The target is a fatty acid kinase subunit A-like middle domain-containing protein from the Terrabacteria group.

Target sequence: MLEFKYDTQLLIEGENLDEDAINDYFTNNFKGDCLLAVGDEELIKIHFHTNEPWEVMEYCSSLGEIYDIVIEDMDRQARGLHG

Starting minibinder sequence: MPLDEELARELEEFAEEVLEKGSLSRETFYRFFSNFKKKVIDYELYFYLFLLYRRFKRGGSLSPEEFASKIKKIVYVFIYYYR

Folding the sequences together gives this model.
């Protein structure tokens, strides 16, 4: 059993995106690991392991248009199942 | 993972070179990027490196310390943690 089961990835496209503020928000508001939020003022890619990916989606959608959304259950994958 | 450890070492050495020089010259970046394109890499890892390159090209405020920190975090997540 992995501590955080969902590999959560998405792009955020917008204007005046603040990479540092987004990283701080994740750190202060979401339980997870392996956070990578990298990009510029118009495009940021999110990589995050969490048990509540819906919380991540809600926050990110408030910042801009989200797309290329992938959520995979790593705990099932580790057991040889489709996740 | 035939190139993973070699890629990790190359990325970390590149980050240390940027930090030591206190700058990221165009020549240094293009030398690294040219070598990197010749290697087989994971698409997600490539995309994060592309975002850093894009930020550099757009003249964003990417200090040597920030660049090195982001490279090291990317290496940790993709090469050491996912192992």
């Amino acid at each position: 059993m992995l501590e955080f089961k969902y590999d959560t990835q998405l792009l955020i496209e917008g204007e005046n995106l603040d990479e540092d503020a987004i990283n701080d928000y994740f750190t202060n508001n979401f339980k997870g690991d392996c956070l990578l939020a990298v990009g510029d003022e118009e495009l940021i890619k999110i990589h995050f392991h969490t048990n509540e990916p819906w919380e991540v989606m809600e926050y990110c959608s408030s910042l801009g248009e989200i797309y290329d959304i992938v959520i995979e259950d790593m705990d099932r994958q580790a057991r040889g199942l489709h996740g | 993972m035939p190139l993973d450890e070699e890629l990790a070492r190359e990325l970390e050495e590149f980050a240390e070179e940027v930090l030591e020089k206190g700058s990221l010259s165009r020549e240094t970046f293009y030398r690294f990027f040219s070598n990197f394109k010749k290697k087989v890499i994971d698409y997600e890892l490539y995309f994060y490196l592309f975002l850093l390159y894009r930020r550099f090209k757009r003249g964003g405020s990417l200090s040597p310390e920030e660049f090195a920190s982001k490279i090291k975090k990317i290496v940790y997540v993709f090469i050491y943690y996912y192992r």

Nothing here is measured in a laboratory: every structure is modelled, and every effect is judged from the computed interface.

## Round 1: Leu52

What happens when the binder receives Leu52Tyr? Predicted binding is much weaker. Leu52, on the binder's third helix, rests against the target's Val38, and with tyrosine the complex can no longer be modelled with confidence. The larger ring may not fit beside this strand. The starting sequence remains the working design.

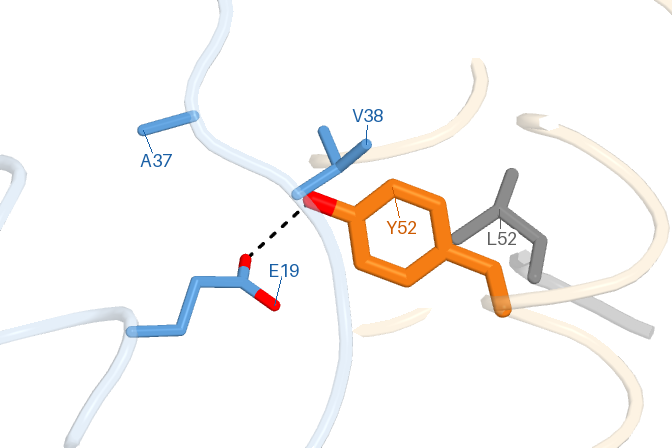
Leu52Tyr near the target's Glu19, Ala37 and Val38, with the old side chain gray, the new one orange and target residues blue. Each close-up shows one of several predicted models, with close polar atoms joined by dashes; the text follows the consensus of the predictions, so the two can differ.

## Round 2: Tyr48 and Val77

How does Tyr48Asp/Val77Pro fare? The pair is predicted to be severely damaging, and no reliable binding arrangement emerges. The binder's Tyr48, on helix 3, covers the target's Leu36, Val38, Lys45 and His47, while Val77, on helix 4, meets target Cys34 and Leu36. Aspartate puts charge over a largely nonpolar patch and proline disrupts helices, so either could be responsible. Neither is kept.

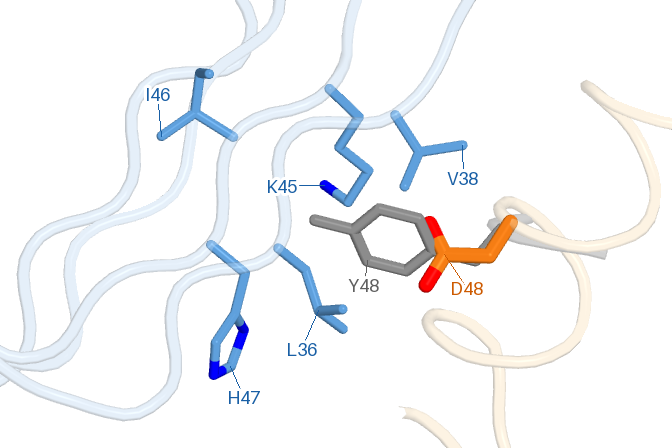
Tyr48Asp, overlaid on the earlier pose, with the target's Leu36, Val38, Lys45 and His47.

## Round 3: Arg58 and Lys73

What does Arg58Asn/Lys73Ser do? It is expected to reduce affinity and is dropped. The binder's Arg58 forms salt bridges with target Asp40 and Glu42, and its Lys73 lies against target Leu36 while hydrogen-bonding to the Leu35 backbone. Shorter, neutral side chains probably cannot reproduce these interactions, though the variant's placement is too uncertain to tell.

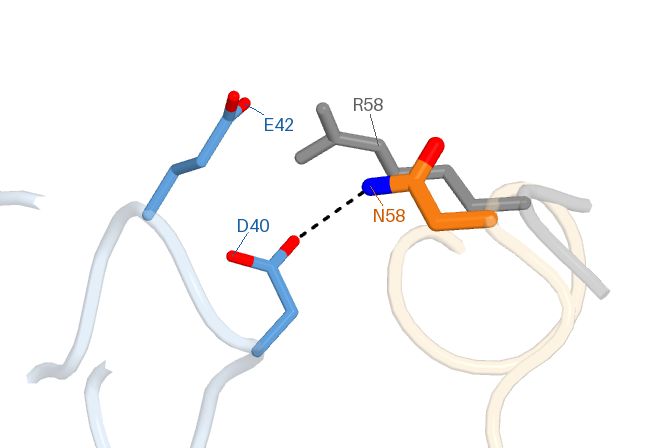
Arg58Asn beside the target's Asp40 and Glu42.

## Round 4: Tyr48 and Ile71

What comes of Tyr48Phe/Ile71Leu? The variant is predicted to bind far better and becomes the working design. Phe48 gives up tyrosine's hydrogen bonds but still covers the target's Leu36, Val38, Lys45 and His47, suggesting that the ring matters more than the hydroxyl. The binder's Arg55 and Lys70 also gain salt bridges to target Asp20. Binder position 71 has no lasting target contact before or after, yet an indirect contribution cannot be excluded.

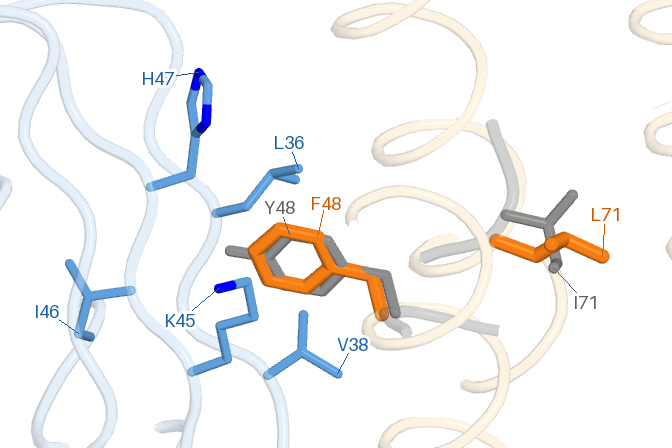
Tyr48Phe/Ile71Leu, shown with the target's Leu36, Val38, Lys45 and His47.

## Round 5: Lys70

Where does Lys70His lead? Predicted binding is weaker, so lysine stays. From the binder's helix 4, Lys70 pairs with the target's Glu19 and Asp20, whereas histidine manages only a hydrogen bond to Glu19. The binder's Arg55 also loses its bridge to Asp20. Shorter and mostly uncharged, histidine seems a poorer match for this acidic spot.

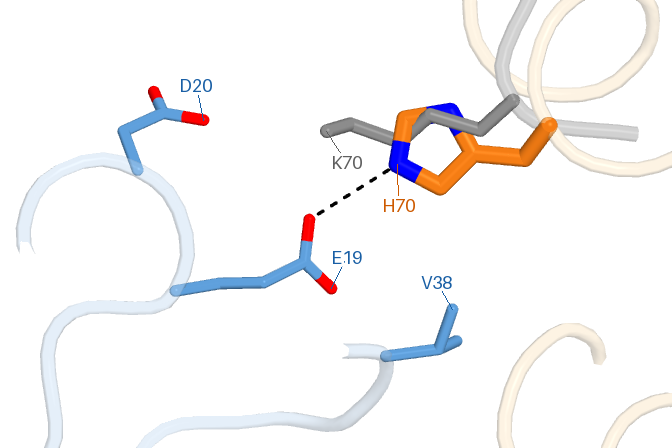
Lys70His with the target's Glu19, Asp20 and Val38.

## Round 6: Leu52 and Tyr81

What is the effect of Leu52Met/Tyr81Phe? It is expected to reduce affinity sharply and is set aside. Met52 only grazes the target's Val38, and the binder's Arg55 and Lys70 lose their bridges to target Asp20. Phe81 keeps its contact with target Cys34 and adds His49. Together with round 1, this points toward a need for leucine's shape at binder position 52, although the replacements are not separated.

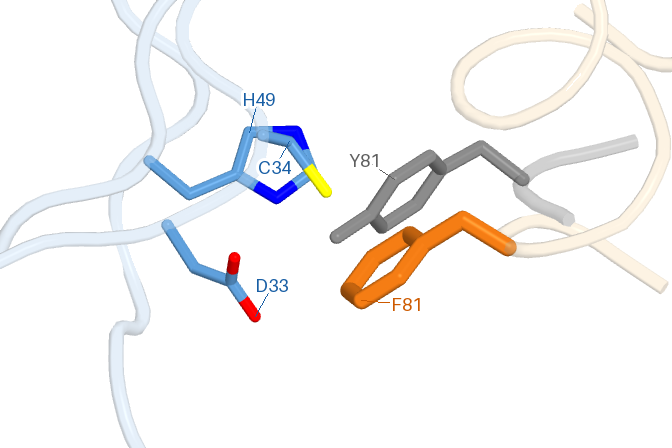
Tyr81Phe near the target's Asp33, Cys34 and His49.

## Round 7: Arg54 and Phe78

How does the design respond to Arg54Ile/Phe78Tyr? It is predicted to bind much worse, and the pair is discarded. The binder's Arg54 forms a salt bridge with target Asp40 and leans on Leu43, while isoleucine scarcely reaches Asp40. Tyr78 loses phenylalanine's contact with target Leu36, and the binder's Glu44 lets go of target His47. Both charge pairing and nonpolar packing suffer, so the cause may be shared.

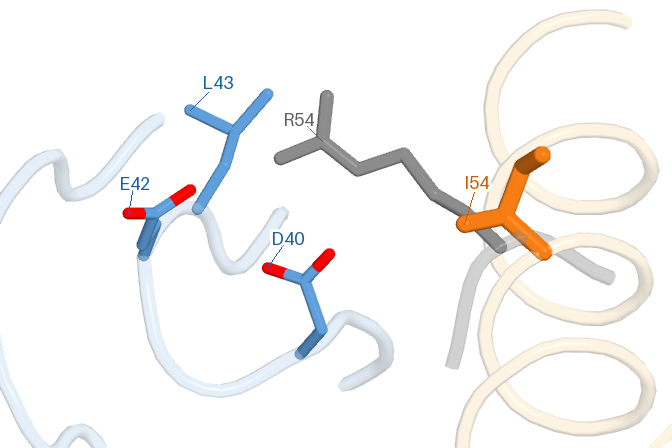
Arg54Ile beside the target's Asp40, Glu42 and Leu43.

## Round 8: Glu6

What does Glu6Ile bring? The replacement is predicted to be tolerated, with no real gain, and is not adopted. This position on the binder's first helix makes no lasting target contact with either side chain, which probably explains the indifference.

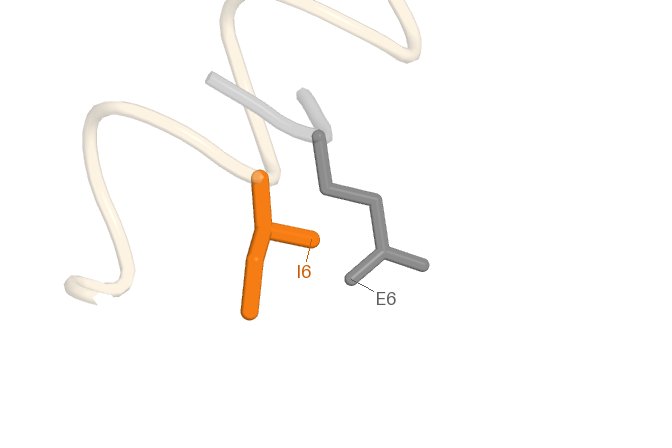
Glu6Ile, with no target residue near enough to draw.

## Round 9: Leu51 and Arg54

What follows from Leu51Val/Arg54Ala? Predicted binding is far weaker, and the working design stands. The binder's Leu51 nestles among the target's Val38, Leu43 and Lys45. Valine has less reach, and alanine cannot preserve Arg54's salt bridge to target Asp40. With no dependable model of this complex, the cost of each is unknown.

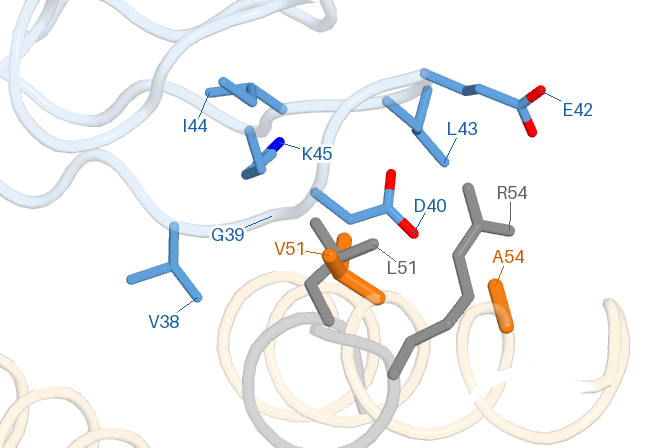
Leu51Val/Arg54Ala with the target's Val38, Asp40, Glu42, Leu43 and Lys45.

## Round 10: Leu51

How does Leu51Gln do on its own? It is predicted to be highly damaging and is not retained. The variant has no convincing placement on the target. Glutamine is close to leucine in size, but its polar amide probably suits the target's nonpolar Val38 and Leu43 poorly. Here the effect belongs to binder position 51 alone.

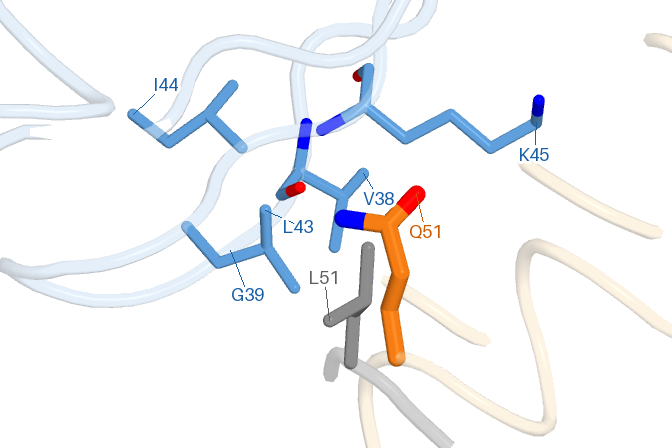
Leu51Gln, overlaid on the earlier pose, among the target's Val38, Leu43 and Lys45.

## Round 11: Leu51

And what about Leu51Glu? This variant is predicted to bind far worse than the working design, so leucine remains. Glutamate could in principle pair with the target's Lys45, but no trustworthy complex appears. Burying a charge against target Val38 and Leu43 is likely costly. The replacements tried here all suggest a site that needs a nonpolar side chain of sufficient reach.

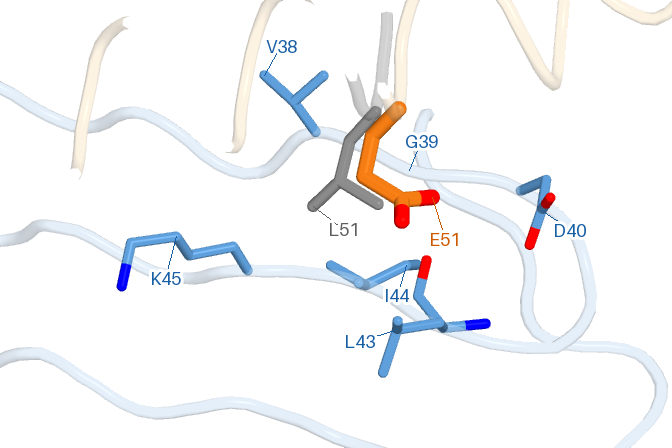
Leu51Glu, overlaid on the earlier pose, near the target's Val38, Asp40, Leu43 and Lys45.

## Round 12: Phe47 and Val77

What results from Phe47Met/Val77Ala? Predicted binding is about the same, and the pair is not carried forward. Met47 keeps phenylalanine's contact with target Lys45 but loses Leu11. Ala77 still touches target Leu36 but no longer Cys34, and the binder's Ile74 slips off Leu36. These contacts appear less critical than those of Leu51.

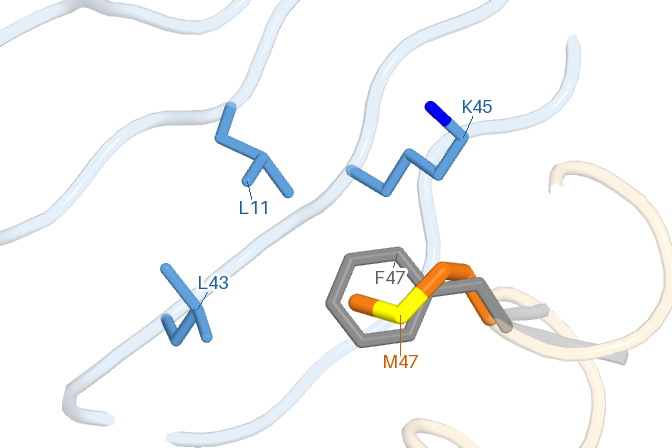
Phe47Met with the target's Leu11, Leu43 and Lys45.

## Round 13: Phe47 and Val77

How does Phe47Glu/Val77Met turn out? It is predicted to be advantageous and becomes the working design. Glu47 gives up target Leu11 but adds a salt bridge to Lys45, despite sitting near the target's like-charged Asp68. Met77 maintains the contacts with target Cys34 and Leu36. Elsewhere, the binder's Arg58 pairs with target Glu41, Ile74 meets target Val38, and Tyr82 hydrogen-bonds to target Gln9. The bridge to Lys45 is a plausible contributor, but neither replacement is tested alone.

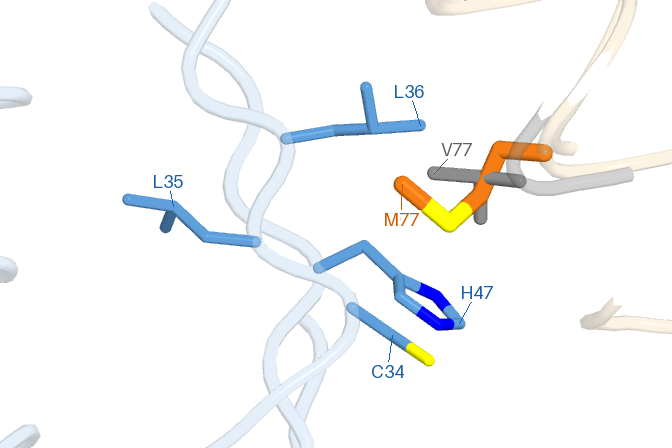
Val77Met beside the target's Cys34, Leu35, Leu36 and His47.

## Round 14: Glu6

What does Glu6Ile do in this new setting? It is again predicted to be neutral, and glutamate stays. As before, neither side chain at binder position 6 engages the target in a sustained way.

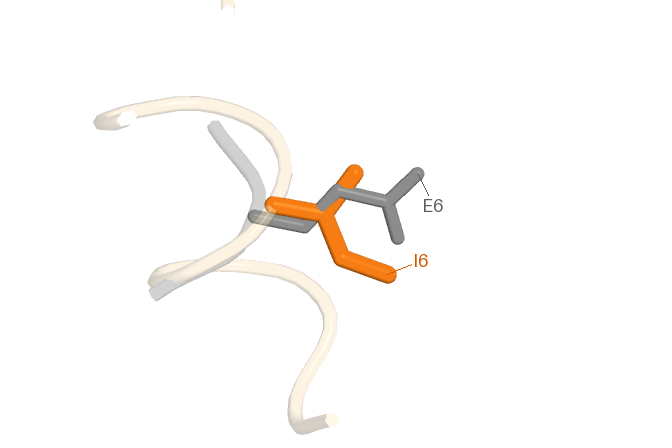
Glu6Ile, with no target residue within drawing range.

## Round 15: Arg54 and Arg55

What happens with Arg54Asp/Arg55Pro? The pair is expected to reduce affinity greatly and is left behind. The binder's Arg54 pairs with target Asp40, and Arg55 with target Glu19 and Asp20. Aspartate would face a like charge, while proline may distort helix 3. Both explanations remain inferences, since the variant cannot be positioned reliably.

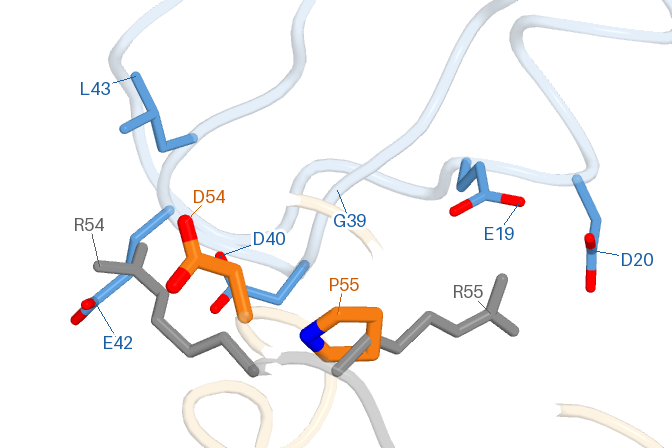
Arg54Asp/Arg55Pro, overlaid on the earlier pose, with the target's Glu19, Asp20, Asp40 and Glu42.

## Round 16: Arg55

What is the outcome of Arg55Ile? It is predicted to be tolerated, though without a gain that would displace the working design. Isoleucine loses the salt bridges to the target's Glu19 and Asp20 but still lies against Gly39 and Asp40. The binder's Ser61 gains a hydrogen bond to Asp40, while its Glu44 and Glu47 lose packing against target Lys45. Positive charge at 55 thus seems dispensable, so its removal probably does not explain round 15.

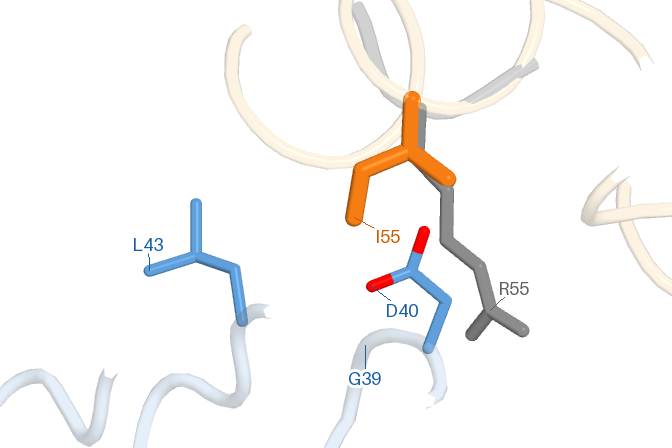
Arg55Ile near the target's Gly39, Asp40 and Leu43, with the old binder overlaid on the new pose.

## Round 17: Ile74

How does Ile74Leu affect the design? Predicted binding is much weaker, and isoleucine is retained. Leucine touches the target's Leu36 instead of Val38. The binder's Lys73 loses its hydrogen bond to the target's Leu35 backbone, and Arg58 its bridge to target Glu41. The two side chains are the same size, so a different branching pattern may be enough to unsettle the fit of helix 4.

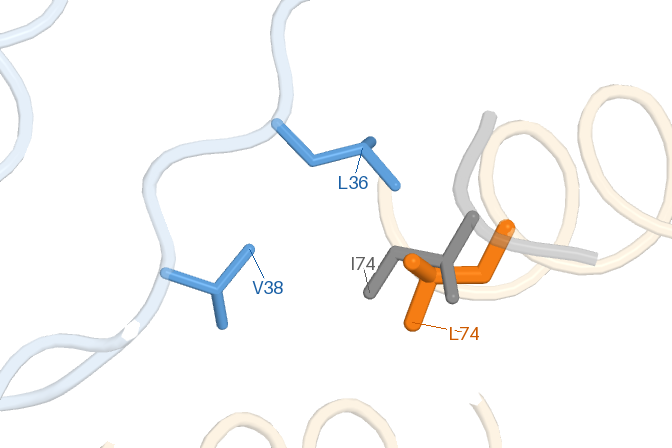
Ile74Leu with the target's Leu36 and Val38.

## Round 18: Phe48 and Ile74

What comes of Phe48Met/Ile74Ala? The variant is predicted to bind worse and is not kept. Met48 reaches the same target residues as phenylalanine, but Ala74 touches target Leu36 rather than Val38, and the binder's Leu51 also loses Val38. Poorer coverage of Val38 would fit round 17 as well, although losing the ring at 48 may contribute.

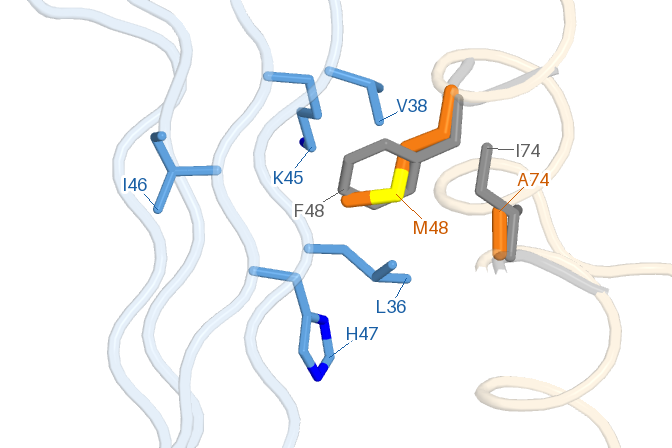
Phe48Met/Ile74Ala with the target's Leu36, Val38, Lys45 and His47.

## Round 19: Glu20

What does Glu20Arg do? It is expected to enhance affinity and becomes the working design. Neither side chain at this position on the binder's helix 1 holds a target contact, and the binder's Phe78 loses its touch on target Leu36. The contacts do not explain the gain. Reversing the charge might favor approach to an acidic target, but that is conjecture.

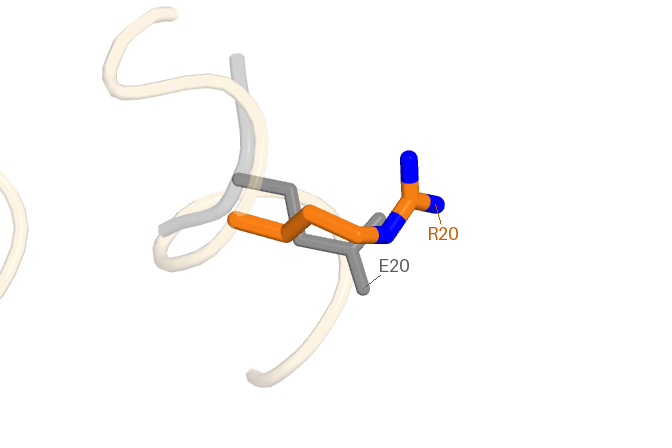
Glu20Arg, with no target residue close enough to show.

The best design overall carries Glu20Arg/Phe47Glu/Tyr48Phe/Ile71Leu/Val77Met. It has a confidently modelled interface and is predicted to bind far better than the starting design.

Final sequence: MPLDEELARELEEFAEEVLRKGSLSRETFYRFFSNFKKKVIDYELYEFLFLLYRRFKRGGSLSPEEFASKLKKIVYMFIYYYR

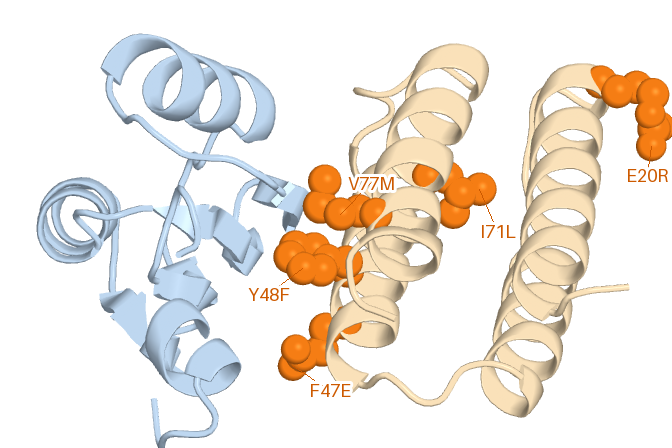
The final complex, with the target pale blue, the binder pale orange and side chains that differ from the start as orange spheres.

What does this target want from a binder? The predictions favor closely fitted nonpolar side chains from helices 3 and 4 over the target's Leu36, Val38 and Leu43: phenylalanine at binder position 48, leucine at 51 and 52, and isoleucine at 74. Position 77 is more accommodating, with methionine in the best design.

Around this core, they favor complementary charges. The binder's Lys70 faces target Glu19 and Asp20, Arg54 and Arg58 face the acidic stretch around target Asp40, and Glu47 faces target Lys45, though only Lys70 among these is tested alone. The best design also keeps Glu44 hydrogen-bonded to target Gln9 and His47, and Lys73 to the target's Leu35 backbone. Binder Arg55 can give way to isoleucine, while Arg20 is favored without direct contact.

The predictions argue against polar or charged side chains at binder position 51, a bulky ring at 52, histidine at 70 and even leucine at 74. On the less direct evidence of paired replacements, they also discourage proline in the contacting helices and giving up the arginine at 54.